Side-chain replacements in a minibinder against a phage tail tube assembly chaperone

The target is the phage tail tube assembly chaperone of Liquorilactobacillus nagelii.

Target sequence: MKILQKEFSSKSFEVKASNKNMRKAYKMQLVMAKAGDIEGKEPVLQIQQALDVTNQLVDFISSVLKLDDDQLEKLDDLESEKTIKIANHIILRLMGLTDQQIKESEEEQKKEEKK

Starting binder sequence: SSSSSSEEARARLAKARSDVDDNIDFLFGLVDKRAEEGDDEETKDLSEKIEHARELADIVFDALEKNPDKKSQLFALEVIEMRIRVLLKQLQ

All structures and binding effects below are computed predictions, and none is an experimental measurement.

The starting binder serves as the reference, and the first mutant combines L56A and M82W. Binder L56, in helix 2, packs against target Q29 and L30, while M82, in helix 3, lies against target L92, S105 and E106. The predicted verdict is a large loss. No reliable bound arrangement emerges. Alanine may remove useful packing or tryptophan may crowd its site, but the two effects cannot be separated.

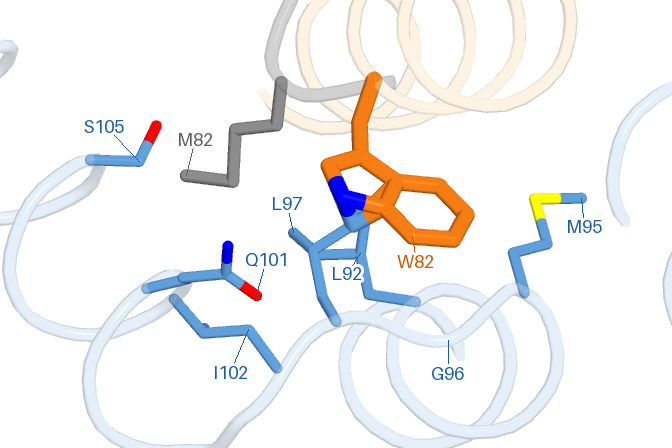
M82W with the old side chain in gray, the new one in orange, and target residues including L92, L97 and S105 in blue. The close-ups each come from a single predicted structure, whose polar contacts are dashed; the discussion ignores those that don't recur across predictions.

Next come K66H and K70E. Binder K66, in helix 2, forms a salt bridge with target D37, and loop residue K70 grazes target I38. With these replacements, affinity is expected to fall sharply. The binder's placement becomes uncertain. Trading positive charge for negative near the acidic target D37 is a plausible cause.

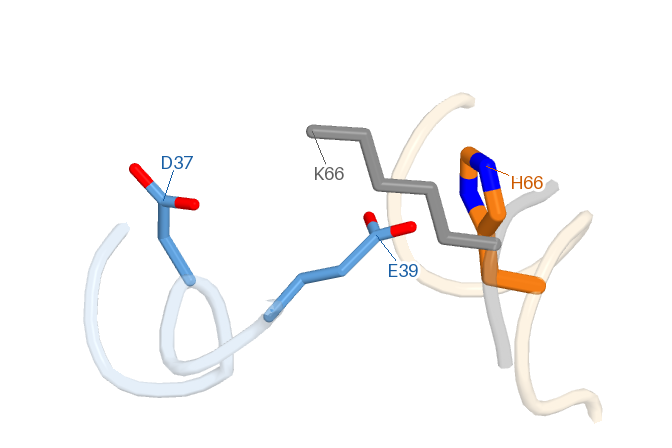
K66H beside target D37 and E39.

L56W and F75S alter the binder leucine on target Q29 and L30 and a helix 3 phenylalanine resting on target E81 and K85. In the model, the pair appears detrimental to binding. Without a trustworthy pose, excess bulk at 56 and lost packing at 75 remain only guesses.

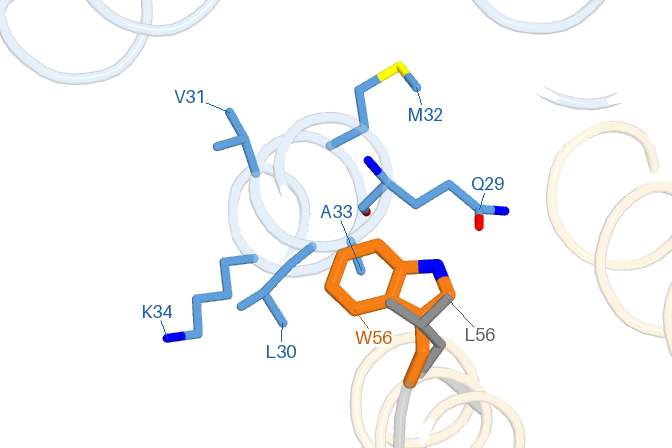
L56W laid onto the earlier design's pose, with target Q29, L30 and A33.

R83F replaces a binder arginine in helix 3 that hydrogen-bonds to target Q29 and leans on target M95. Once it is made, the binder is predicted to grip far more tightly than the reference does. F83 stays on M95, and binder H52 takes over the bond to Q29. Binder K49 gains a hydrogen bond to the target M95 backbone, and the backbone of binder F75 gains one to target N88. Binder Q73 lets go of target M32 and G36, and binder R85 loses its salt bridge to target E108. An aromatic ring probably suits the nonpolar methionine better than a charged group does. This mutant becomes the reference.

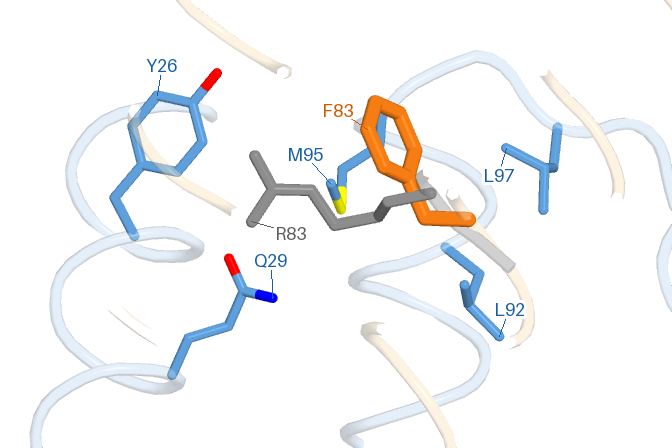
R83F among target Y26, Q29, L92, M95 and L97.

K70P and S72D change a binder loop lysine now lying on target G36 and a helix 3 serine bonded to the target M32 backbone. The modelled interaction loses much of its strength against the reference. Neither new residue keeps a steady contact, the pose shifts, and binder K49 and H52 lose their hydrogen bonds. Proline may distort the loop, or aspartate may be a poor partner for the target backbone.

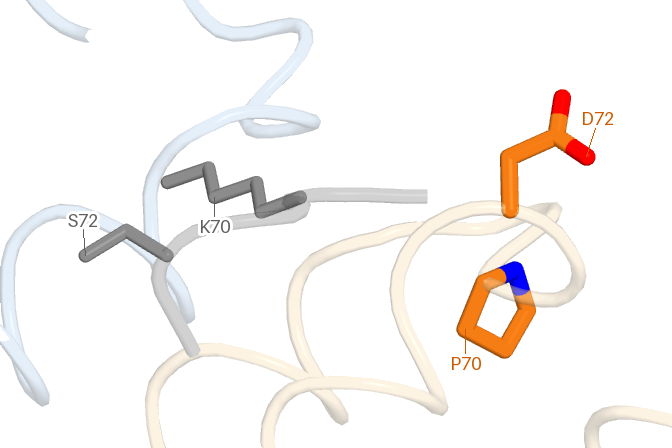
K70P and S72D, with the old binder laid onto the new pose.

M82S shortens the binder methionine that spans target L92, L97, I102, S105 and E106. The computed verdict is a loss. Serine keeps L92 and hydrogen-bonds to S105, and binder R85 regains its salt bridge to target E108. These polar gains apparently cannot make up for a substantial nonpolar side chain.

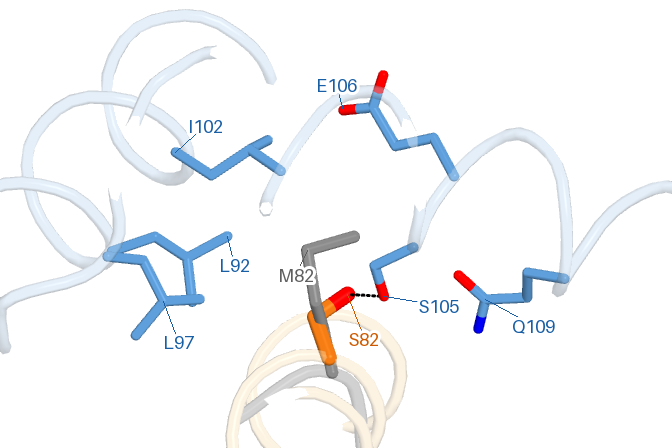
M82S with target L92, L97, I102 and S105.

K49L removes the binder's helix 2 lysine that hydrogen-bonds to the target M95 backbone. In that event, predicted affinity drops steeply. No dependable pose remains. Leucine's side chain cannot donate a hydrogen bond, which may be costly when nothing compensates.

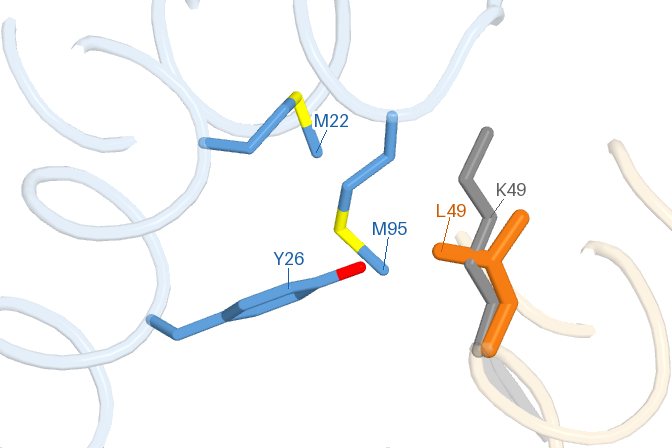
K49L laid onto the earlier design's pose, near target M22, Y26 and M95.

K71R and V86Q both lie in binder helix 3. K71 has no lasting target contact, while V86 sits against target L97 and Q101. The pair appears highly detrimental to modelled binding. R71 forms a salt bridge with target E81, and Q86 adds a hydrogen bond to target S105. However, binder K49 loses its backbone bond, and binder M82 trades target L97 and I102 for Q109. The new polar contacts seem to cost more valuable ones.

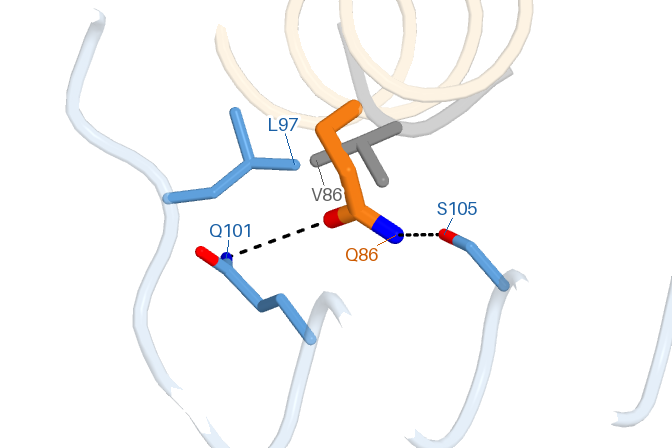
V86Q with target L97, Q101 and S105.

K49I and R85W replace two binder hydrogen-bond donors: K49 reaches the target M95 backbone, and R85, in helix 3, reaches target S105 and Q109. With both made, the binder is expected to hold far more loosely than the reference. It finds no convincing placement. Lost polar contacts may be responsible, and K49L suggests that the change at 49 could suffice.

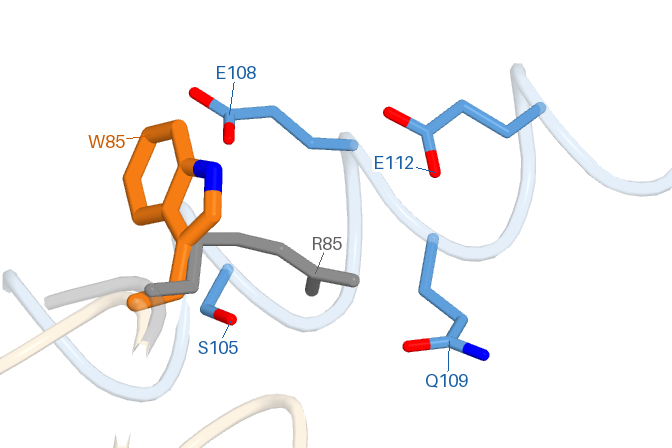
R85W laid onto the earlier design's pose, with target S105, E108, Q109 and E112.

V86W enlarges the binder valine on target L97 and Q101. The predicted interaction loses strength against the reference. Tryptophan covers target G96 and L97 and hydrogen-bonds to Q101, but binder K49 and F75 lose their hydrogen bonds and binder M82 leaves L97. The bulky ring probably disturbs the seating of the surrounding interface.

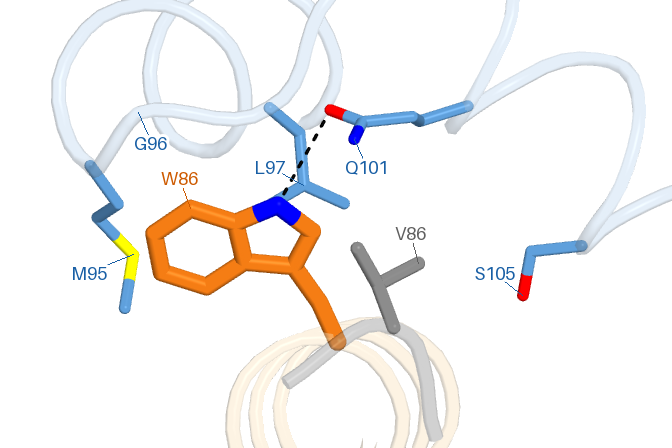
V86W with target G96, L97 and Q101.

I59R is paired with F75Y. Binder I59, in helix 2, rests on target A33 and K34, and F75 lies across target E81, I84 and K85, its backbone bonded to N88. The predicted verdict is a heavy loss. Y75 keeps the packing and hydrogen-bonds to E81 in place of N88, while R59 only brushes target L30, A33 and K34. Lost nonpolar packing at 59 is a likely contributor, though it is not isolated.

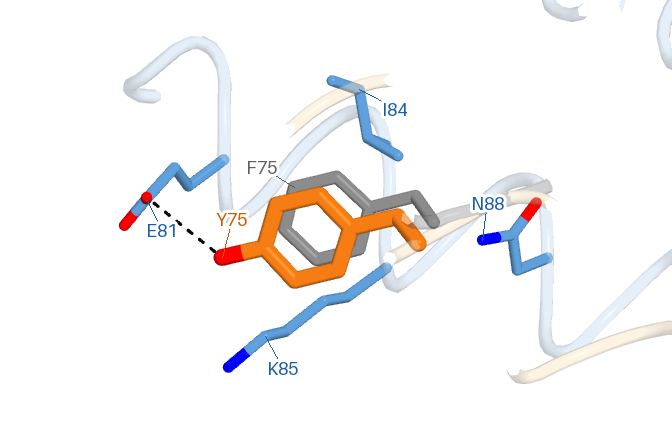
F75Y with target E81, I84, K85 and N88.

Q73V and Q90N replace two glutamines in binder helix 3. Q73 hydrogen-bonds to the backbone of target A33 and A35, and Q90 just reaches target Q101. Given these changes, predicted affinity stays about where it is. V73 packs against A33, N90 hydrogen-bonds to Q101, and binder K70 meets target A35. Gains and losses may cancel, and the reference is retained.

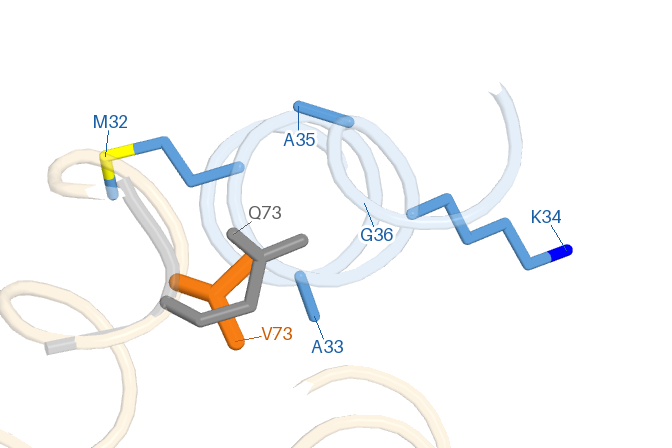
Q73V beside target M32 through G36.

N67D and V86R introduce charges at a binder loop asparagine that skims target E39 and at the valine on target L97 and Q101. Together they appear very harmful to predicted binding. The complex is too uncertain to assign contacts. Aspartate may repel E39, and arginine may fit poorly against the nonpolar L97.

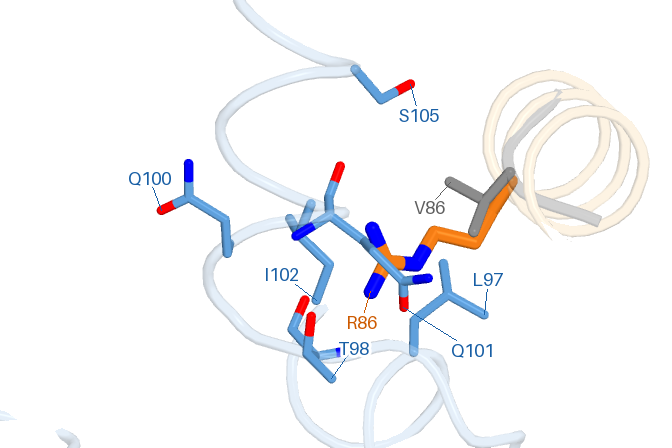
V86R laid onto the earlier design's pose, with target L97, Q101 and S105.

K70L and F75A change the binder loop lysine on target G36 and remove the ring covering target E81, I84 and K85. Once they are made, the binder is predicted to grip more tightly than the reference. L70 hardly meets G36, and A75 keeps only the backbone bond to target N88, but binder S72 and Q73 now pack against target M32 and A33, respectively. A smaller residue at 75 may let this end of helix 3 settle closer, although neither replacement can be credited alone. Both join R83F in the new reference.

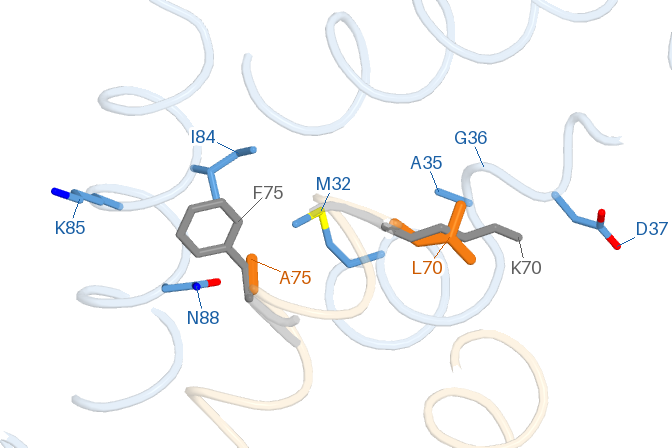
F75A and K70L with target M32, G36, I84, K85 and N88.

F83L exchanges the binder ring on target M95 for a branched aliphatic side chain. The computed interaction is far weaker than that of the reference. Leucine touches target L92, M95 and L97, so the contacts do not explain the loss. Together with R83F, this suggests that the ring's size or flat shape matters beyond being nonpolar.

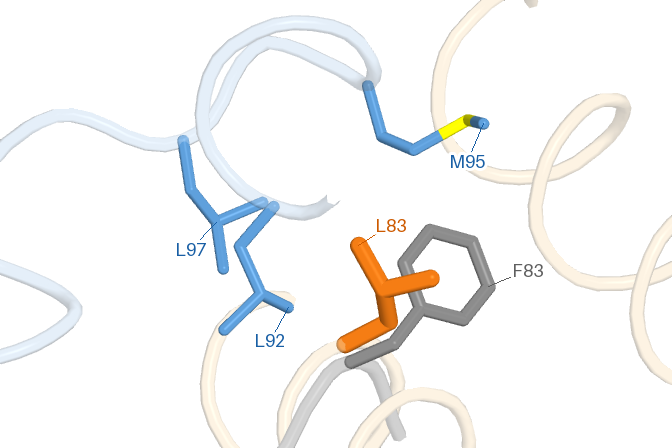
F83L with target L92, M95 and L97.

Q90F sits near the end of binder helix 3, where glutamine scarcely reaches target Q101. The modelled verdict is neutral. F90 finds no stable partner, though binder K49 adds packing on target M95. The position is probably peripheral, and Q90 stays.

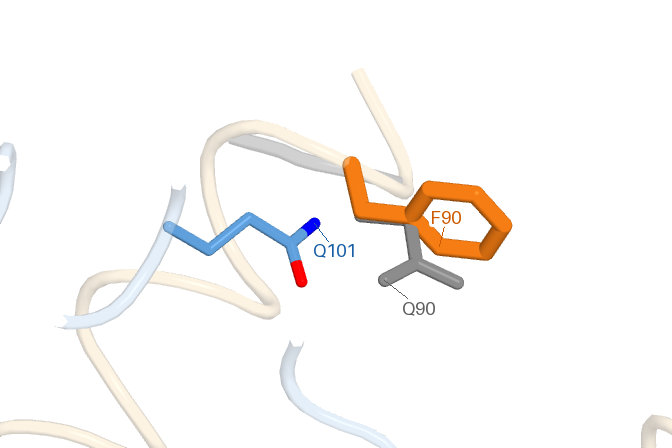
Q90F near target Q101.

M82I puts a branched side chain where the binder methionine meets target L92, L97, I102 and S105. With this replacement, affinity is expected to hold roughly level. Isoleucine contacts target L92, S105 and E106, binder E81 hydrogen-bonds to target Q109, and binder R85 packs against target S105 and E108. Isoleucine presumably preserves enough of the nonpolar bulk that serine lacks. The reference keeps M82.

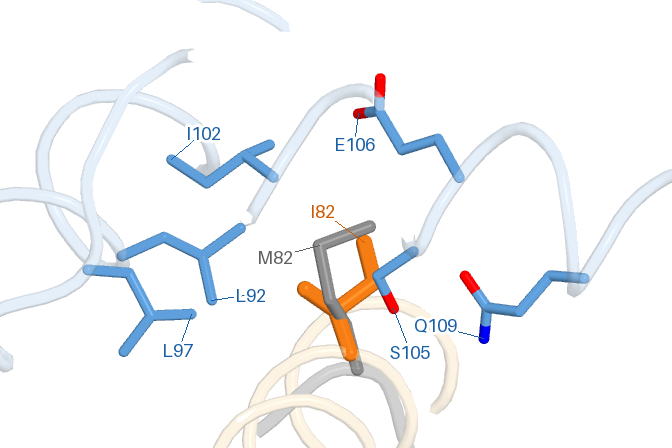
M82I with target L92, L97, I102, S105 and E106.

K49Y and S72Y replace the binder lysine bonded to the target M95 backbone and the serine resting on target M32. The pair appears inconsequential for predicted binding. Y49 gives up that bond and lies against target M22, while Y72 reaches target M32, A35, V53 and I84. Binder K71 gains a hydrogen bond to target S80, and binder A76 leaves M32. New aromatic packing may offset the lost bond. Neither replacement is carried forward.

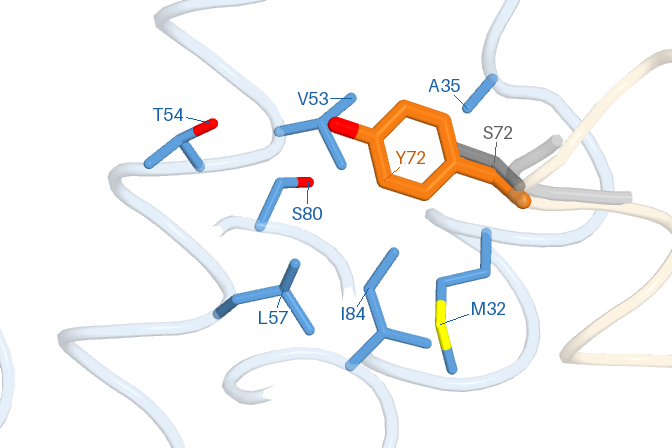
S72Y with target M32, A35, V53 and I84.

The best design overall carries K70L, F75A and R83F. It is predicted to bind far better than the starting binder, and its interface is modelled with confidence.

Final binder sequence: SSSSSSEEARARLAKARSDVDDNIDFLFGLVDKRAEEGDDEETKDLSEKIEHARELADIVFDALEKNPDLKSQLAALEVIEMFIRVLLKQLQ

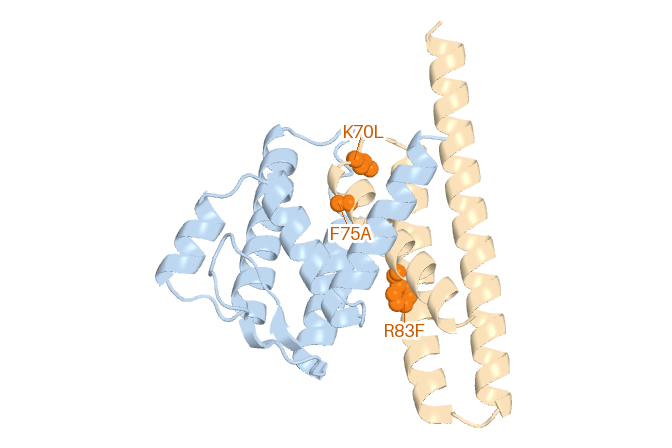
The whole final complex, with the target in pale blue, the binder in pale orange, and side chains that differ from the start as orange spheres.

The predictions favor a binder whose helix 3 presents a well-fitted nonpolar face to target L92, M95, L97 and I102. Phenylalanine at binder position 83 is the clearest preference, far ahead of arginine or leucine. Around it, V79 covers target N88 and L92, position 82 suits a medium nonpolar residue such as methionine or isoleucine, and position 86 does best with the compact valine. On binder helix 2, H52, L56, I59 and V60 cover target Y26, Q29, L30, A33 and K34. Keeping aliphatic residues at 56 and 59 looks prudent, though that evidence comes only from double mutants.

At the edges, the predictions favor keeping binder K49 for the target M95 backbone, with tyrosine tolerated in the company of S72Y. Binder R85 and K89 supply polar partners for target S105, Q109 and E108. Alanine at 75, together with leucine at 70, is favored and preserves the backbone bond to target N88, while position 90 seems permissive. The changes to avoid are serine at 82, tryptophan at 86, leucine at 49 or 83 and, less certainly, long polar residues at 86 or acidic residues in and around the loop before helix 3. An added hydrogen bond or salt bridge brings no predicted gain here when the central nonpolar packing suffers.